The target, a nuclear transport factor 2 family protein from Actinomycetes: MTVAEHTTGRFPAEAAVARYFAAIAGRDALAWAENFAADGRSEDPVGGEPVVGREALRAFQQGIFDAFPVMSLRPVTHYYGGHQAAVTWTGHVEADGRGADFDGVNTYEVGADGLIIRQKAFWDMAGVQQQLSQA

The starting design, a 94-residue minibinder: STEVNVDVAGIKTLKDVNAVLAWAKAEAAEVMKIIKRLYRLIKAAKDGKKRSSLDDQLVDYFFLWYFYKKVIAQLLSRRLKLRREKAARDGGGD

Computed backbone of the complex, before any changes:
Amino acid sequence: MTVAEHTTGRFPAEAAVARYFAAIAGRDALAWAENFAADGRSEDPVGGEPVVGREALRAFQQGIFDAFPVMSLRPVTHYYGGHQAAVTWTGHVEADGRGADFDGVNTYEVGADGLIIRQKAFWDMAGVQQQLSQA
Amino acid sequence: STEVNVDVAGIKTLKDVNAVLAWAKAEAAEVMKIIKRLYRLIKAAKDGKKRSSLDDQLVDYFFLWYFYKKVIAQLLSRRLKLRREKAARDGGGD
């Protein structure tokens, strides 16, 4: 089947990671959520209750887009192993002319069908909020 | 700053998760009304110090709204888990 052919390659997680960042760049919460398995989960940032399932994932990502009309997330360094990846990134958000710059690390576990089973993001949300409050 | 604190993992029934979900959605809507008013006040502000104070409030309310949206997403995840557990107990395949 064509799906299995698309998941075979040197680094199986590459396409899922690319789709993850492309959906954010396009501000497309539906595409972002559909890149996860049906019961896929996101911990973002790590330390809270995970968001599980496409309905919840779409709502979560749409919330970010609604809160930050200007935002970007750019991958910097990619590390792959089997069906897993770790990707460092830089981010920028603006609210009402105030901006914050931050960075973090995402990890990904990708299923045989090429969809994200688990994604985690390690970053300091309180620090971003403080930057925006100090303008 | 004030955080939104909801014990999502402690919610054990579909009835309770739906009630908290309705509450969170209503709170987010009220916060959005405040945000819209702040935008109008900022646009009309002529005093730089007054505008800076309104900008600070806007940032605080944006994050409050974002926290409610995050809670809503977490509640949707919790609801999915509870629906699956109920289906498994009820023997749905029969």

The binder laid its second helix across a largely helical site. Target F60, I64, F68, M125 and L132 formed a nonpolar middle, with target D96 and R98 at one end, and target E55 and the E49 to V52 loop at the other. All structures were computed rather than measured, so every effect on binding should be read as a prediction.

The starting design served as the current lead, and the first candidate changed its D to W at position 56, a second-helix residue salt-bridged to target R98. Predicted binding was far weaker. The binder could not be placed reliably, probably because tryptophan removed the charge pairing and added bulk.

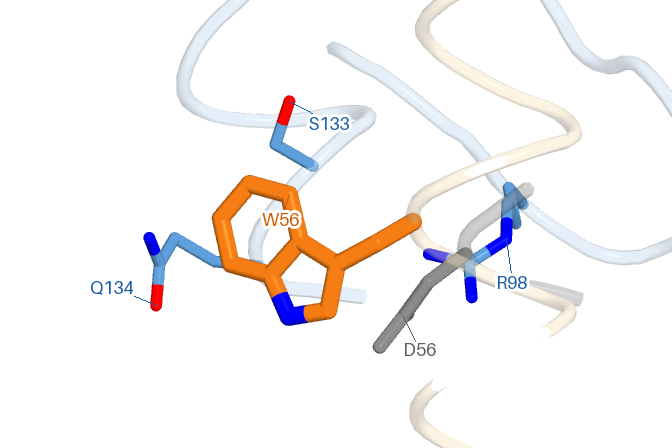
D to W at position 56 near target R98 and S133, with the old side chain gray, the new one orange and target residues blue. Here and below, any dashes link polar atoms that lie close in one sampled model; a bond that most other predictions lack is treated as absent in the text.

The next candidate combined D to W at position 56 with Y to T at position 39, where the first helix grazed target D96. It scored far below the lead. Again no dependable pose emerged, which the replacement at 56 could explain by itself.

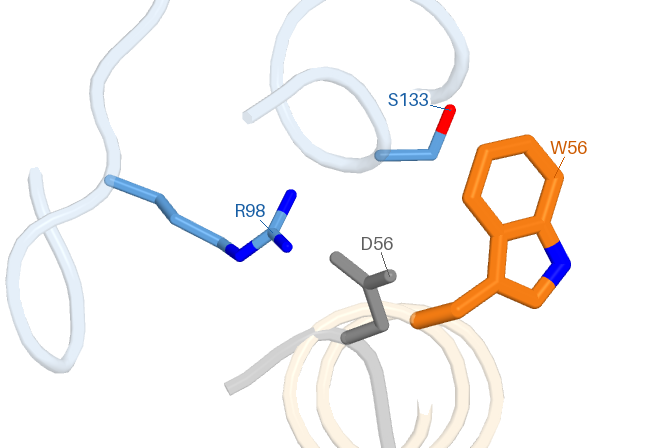
D to W at position 56, with target R98 and S133.

F to I at position 63 came with A to Y at position 73. Binder F63 had rested against target F68, Q129 and L132, and binder A73 against target V51, A59 and F60. Predicted binding was greatly reduced, and the placement was uncertain. Lost aromatic packing or crowding by tyrosine could each have been responsible.

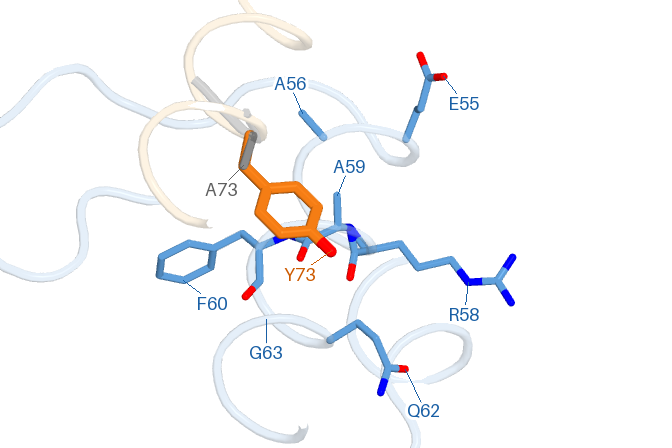
A to Y at position 73, overlaid on the earlier pose near target A56, A59 and F60.

Another candidate paired I to P at position 42, which brushed target D96 from the first helix, with R to A at position 51, which had no lasting target contact. Predicted binding was essentially unchanged. Neither new residue held a contact, suggesting that these positions contributed little in this design.

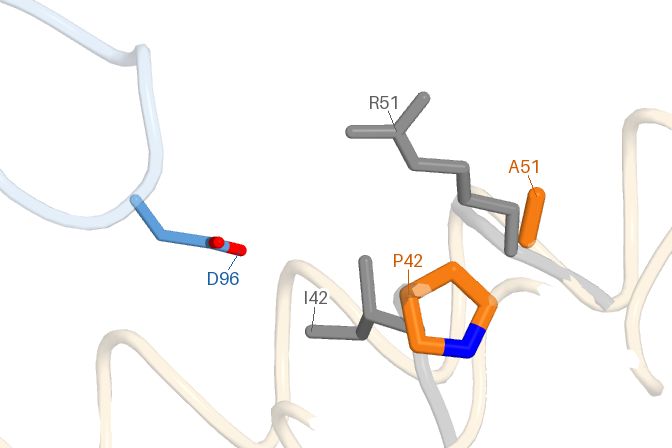
I to P at position 42 and R to A at position 51, with target D96.

F to L at position 67 and R to P at position 79 replaced a ring lying against target M125 and a salt-bridge partner of target E55. The candidate scored far below the lead and had no reliable pose. Proline removes the charge and tends to disrupt helices, making it a plausible cause, though it was not tested alone.

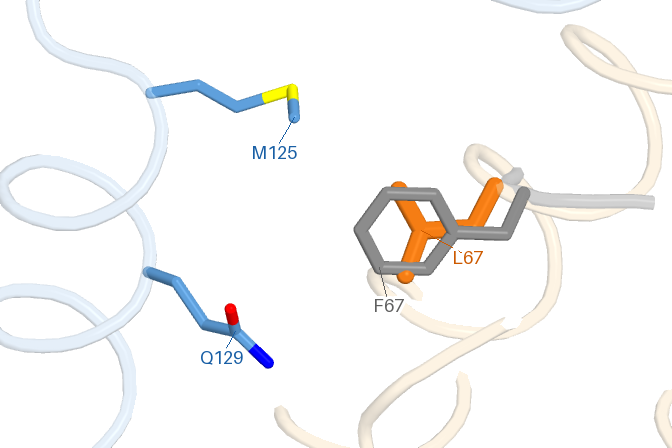
F to L at position 67, with target M125 and Q129.

D to T at position 55 removed a negative charge close to target D96. Predicted binding stayed about the same. The threonine lay against target R98, and the backbone of binder S52 hydrogen-bonded to that arginine, while binder L80 left target V52. Any relief from repulsion was apparently small or offset.

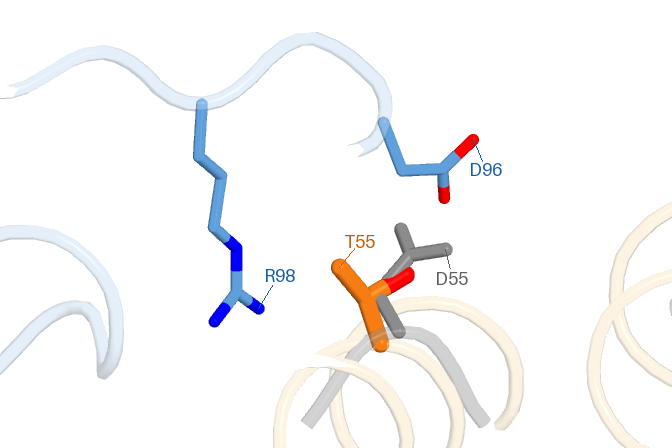
D to T at position 55, with target D96 and R98.

W to Y at position 65 altered a ring that lay against target D66 and A67. Predicted binding was much stronger, and this candidate became the current lead. Tyrosine kept the same partners. Elsewhere, binder R51 gained a salt bridge to target D96 and binder S52 gained hydrogen bonds to target R98, while binder Y66 lost target A67. The smaller ring may have let the helix settle toward the D96 end of the site.

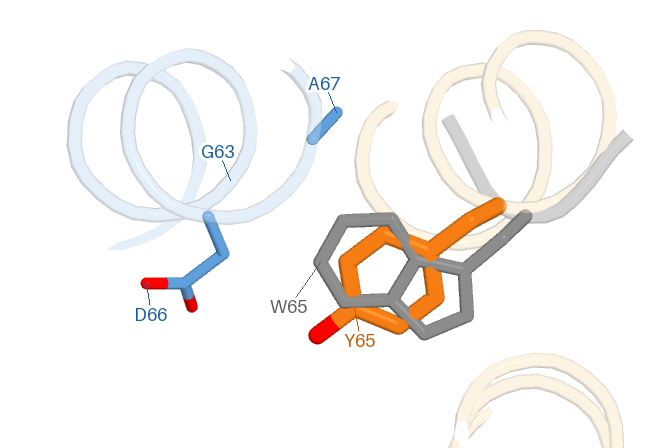
W to Y at position 65, with target G63, D66 and A67.

On that background, D to T at position 55 was combined with F to N at position 67. The aspartate had touched target R98 and the like-charged D96, and the phenylalanine target M125. Predicted binding improved, and both replacements were carried forward. Binder T55 lay against target R98, and binder N67 only grazed target M125. Binder L58 reached target A95 and binder F62 reached target F68, while binder S52 kept only its backbone bond to target R98. Threonine alone had been neutral on a different background, so the credit could not be assigned.

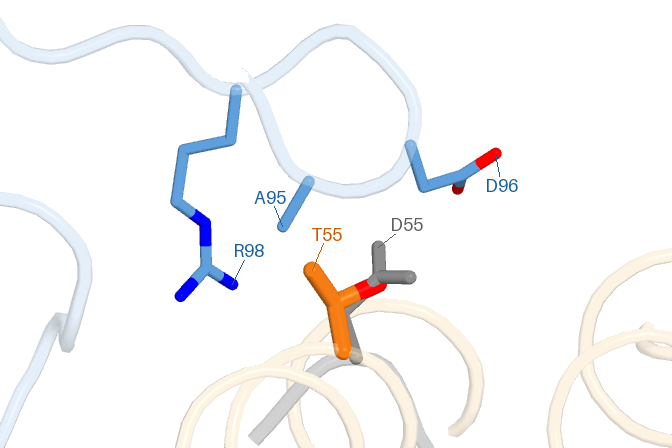
D to T at position 55, with target A95, D96 and R98.

D to Q at position 56 and A to V at position 73 changed the salt-bridge partner of target R98 and the methyl group facing target V51 and F60. Predicted binding fell sharply, leaving no trustworthy pose. Glutamine lacks the charge and valine needs more room, and either could have mattered.

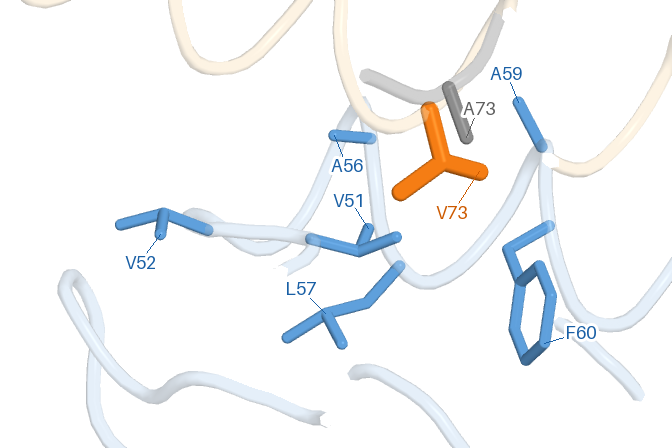
A to V at position 73, overlaid on the earlier pose near target V51, A56 and F60.

R to Y at position 51 was tried with S to V at position 77. The arginine had paired with target D96, while the serine touched target V51 and V52 and hydrogen-bonded to the latter's backbone. This candidate scored far below the lead. Its placement was unresolved, perhaps because neither new side chain could reproduce the old polar interaction.

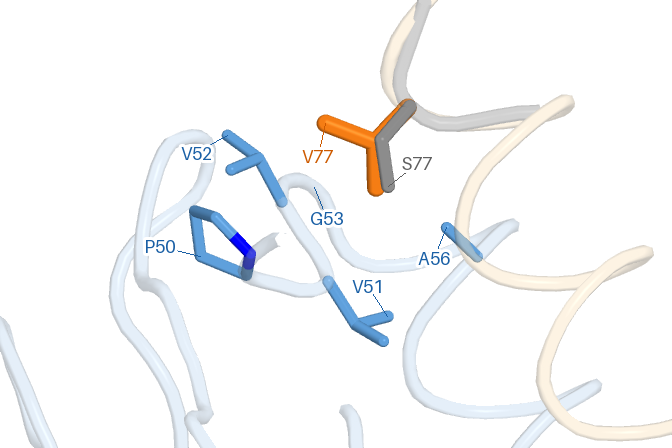
S to V at position 77, overlaid on the earlier pose near target V51 and V52.

F to S at position 62 removed a ring that touched target F68, P69 and A95. The candidate scored above the lead and took its place. Serine still met target F68, and the binder's first helix gained contacts, M32 with target D66 and Y39 with target D96. Removing bulk may have allowed that helix to approach.

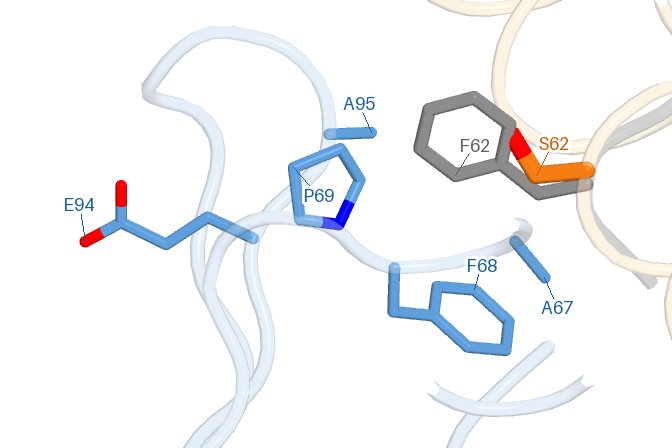
F to S at position 62, with target F68, P69 and A95.

R to E at position 84 reversed the charge of a second-helix residue that only skimmed a target loop at A38 and D39. Predicted binding was about unchanged, and the lead was retained. Glutamate found no steady partner, consistent with a position outside the main interface.

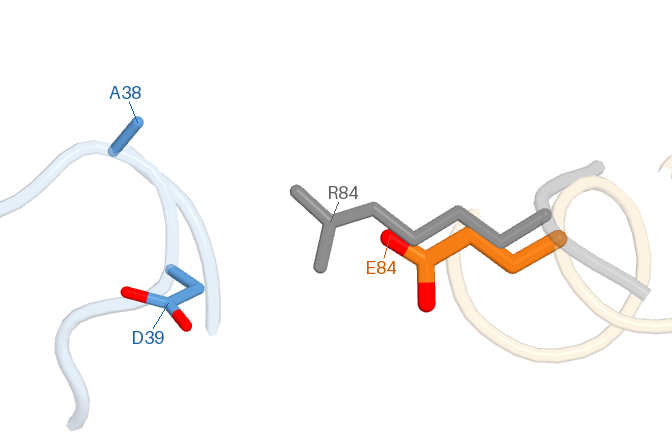
R to E at position 84, with target A38 and D39.

S to V at position 77 was then tested alone, replacing the serine hydrogen-bonded to the backbone of target V52. Predicted binding was weaker. Valine touched target V51 and V52 without that bond, binder Q74 lost its hold on target E49, and binder F63 lost target V128. Nonpolar contact apparently could not substitute for a hydroxyl suited to this loop's backbone.

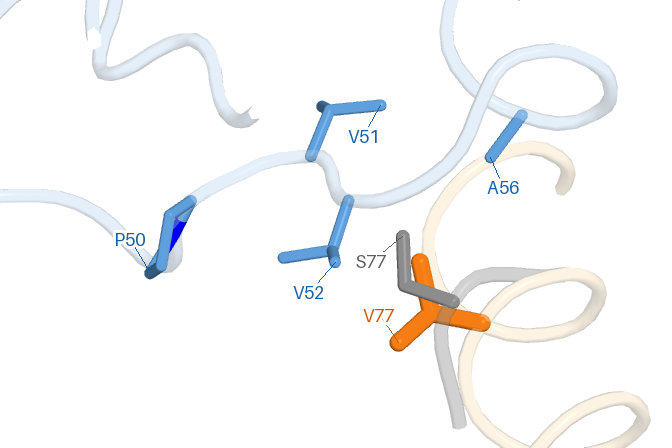
S to V at position 77, with target P50, V51 and V52.

R to K at position 51 and T to V at position 55 changed the residues that met target D96 and R98, respectively. The candidate scored about level with the lead and was not kept. Valine still lay against target R98, but lysine only brushed target D96, which binder Y39 also left. The salt bridge from position 51 therefore seemed dispensable.

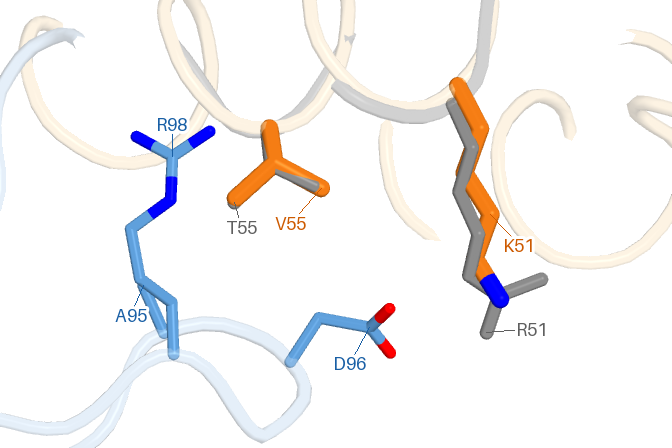
R to K at position 51 and T to V at position 55, with target A95, D96 and R98.

F to H at position 63 altered the ring nestled among target F68, V128, Q129 and L132. Predicted binding was much weaker. Histidine kept target F68 and hydrogen-bonded to target Q129, but lost target V128 and L132. Binder Y39 and S62 also lost their contacts. The new bond was probably poor compensation for placing a smaller, polar ring in a hydrophobic patch.

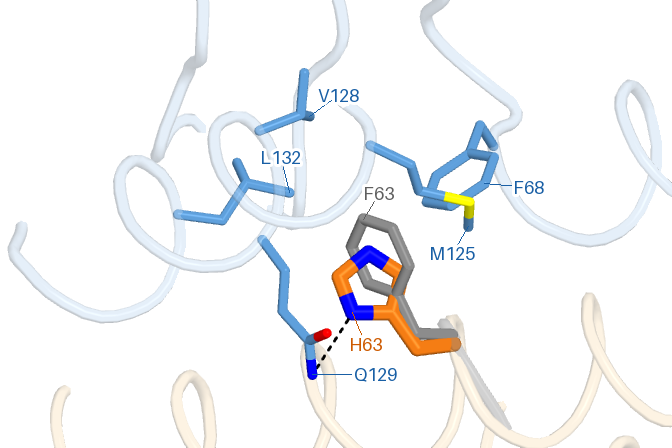
F to H at position 63, with target F68, V128, Q129 and L132.

K to H at position 70 replaced a lysine lying against target F60. There was little change in predicted binding, so the lead stood. Histidine met the same ring, suggesting that contact mattered more here than a full positive charge.

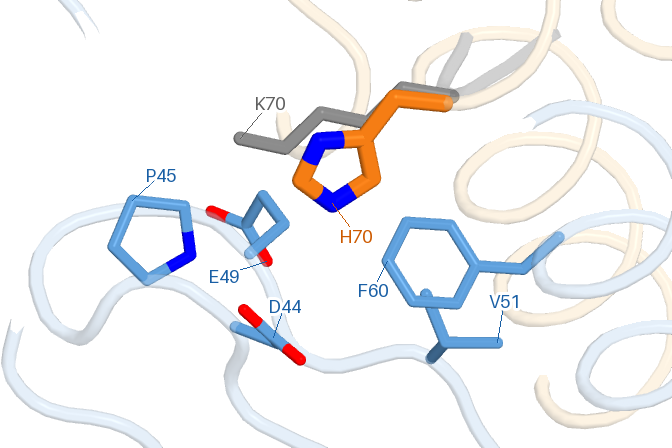
K to H at position 70, with target E49, V51 and F60.

V to N at position 59 accompanied Y to V at position 66. The old valine had touched target L132, and the tyrosine had spanned target F60, I64, F68 and M125. Predicted binding was greatly reduced. Binder N59 still met target L132 and binder A73 gained target A56, but binder V66 reached only target F68. Uncovering the nonpolar middle was a likely cause, although placing a polar amide against leucine may have contributed.

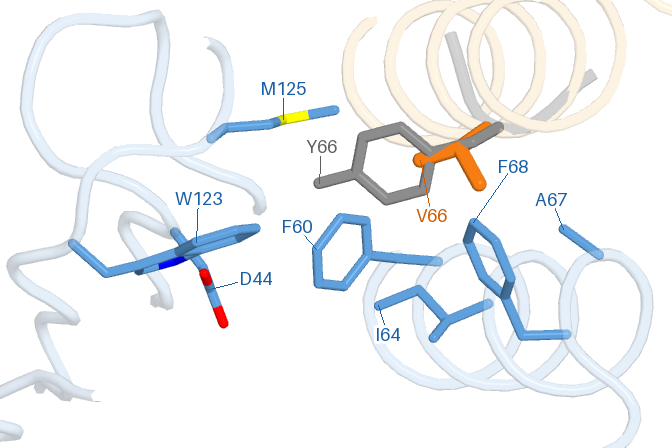
Y to V at position 66, with target F60, I64, F68 and M125.

A to F at position 73 enlarged the side chain facing target V51 and F60. This candidate scored far below the lead. The ring kept those partners and added target A56, but binder K70 lost target F60 and binder Q74 lost its hydrogen bond to target E49. Bulk probably wedged the helix away, which would also fit the earlier candidates carrying tyrosine or valine here.

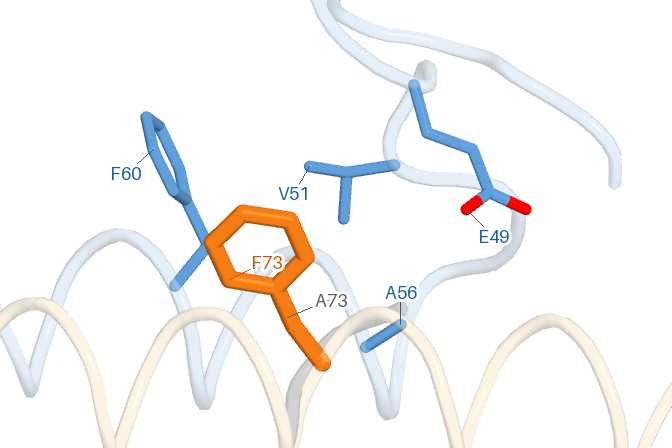
A to F at position 73, with target V51, A56 and F60.

Q to K at position 74 and S to W at position 77 replaced the residues hydrogen-bonded to the backbones of target E49 and V52. Predicted binding was far weaker. Lysine formed a salt bridge with target E49 and tryptophan lay against target V52, but the backbone bonds vanished and contacts shifted elsewhere, with binder F63 leaving target V128. The new interactions seemed unable to replace a close fit to the loop, though the effects of the two replacements could not be separated.

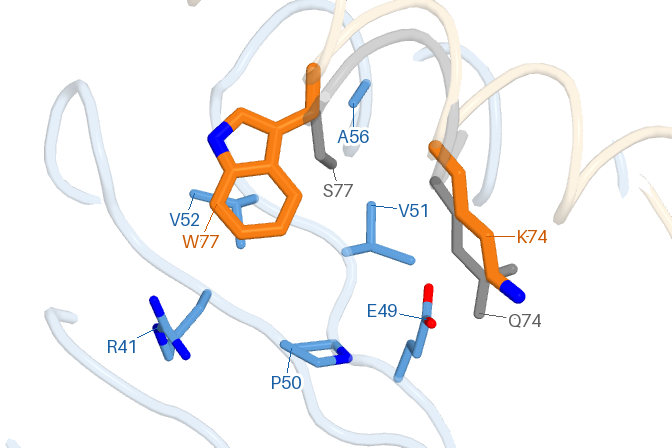
Q to K at position 74 and S to W at position 77, with target E49, V51 and V52.

The best design overall carried W to Y at position 65, D to T at position 55, F to N at position 67 and F to S at position 62. Its predicted binding was far stronger than that of the starting design, and its interface was modeled with confidence.

Its sequence: STEVNVDVAGIKTLKDVNAVLAWAKAEAAEVMKIIKRLYRLIKAAKDGKKRSSLTDQLVDYSFLYYNYKKVIAQLLSRRLKLRREKAARDGGGD

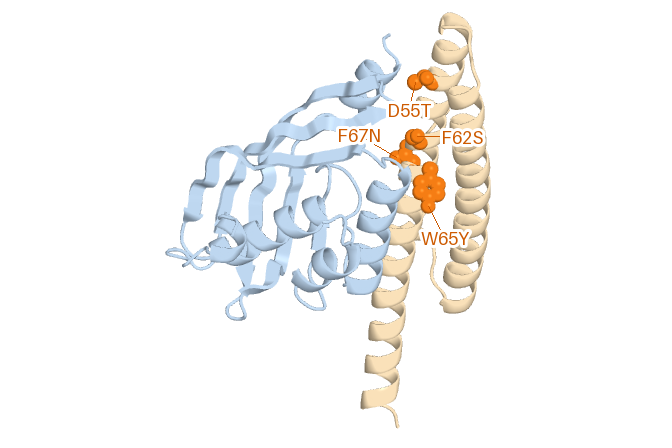
The final complex, with the target pale blue, the binder pale orange and side chains that differ from the start as orange spheres.

For this target, the predictions favored a helix with an aromatic center and polar anchors at both ends. In the center, binder F63 covered target F68, V128 and L132, binder Y66 spanned target F60, I64, F68 and M125, and binder V59 added nonpolar contact, although the last two were tested only together. At one end, the acidic binder D56 paired with target R98. At the other, binder S77 and Q74 hydrogen-bonded to the target's loop backbone, with the clearer evidence for the serine, and a small alanine at binder position 73 appeared to keep the helix close.

Beside the center, the predictions preferred less bulk on the binder: tyrosine over tryptophan at 65, serine over phenylalanine at 62, and asparagine at 67 together with threonine at 55. Binder positions 70 and 84 tolerated the replacements tried, as did 51 for alanine or lysine. The changes to avoid were enlarging position 73, shrinking the central aromatics or making them polar, giving up the acid at 56 or the hydrogen bonds to the loop, and probably placing proline in the binding helix.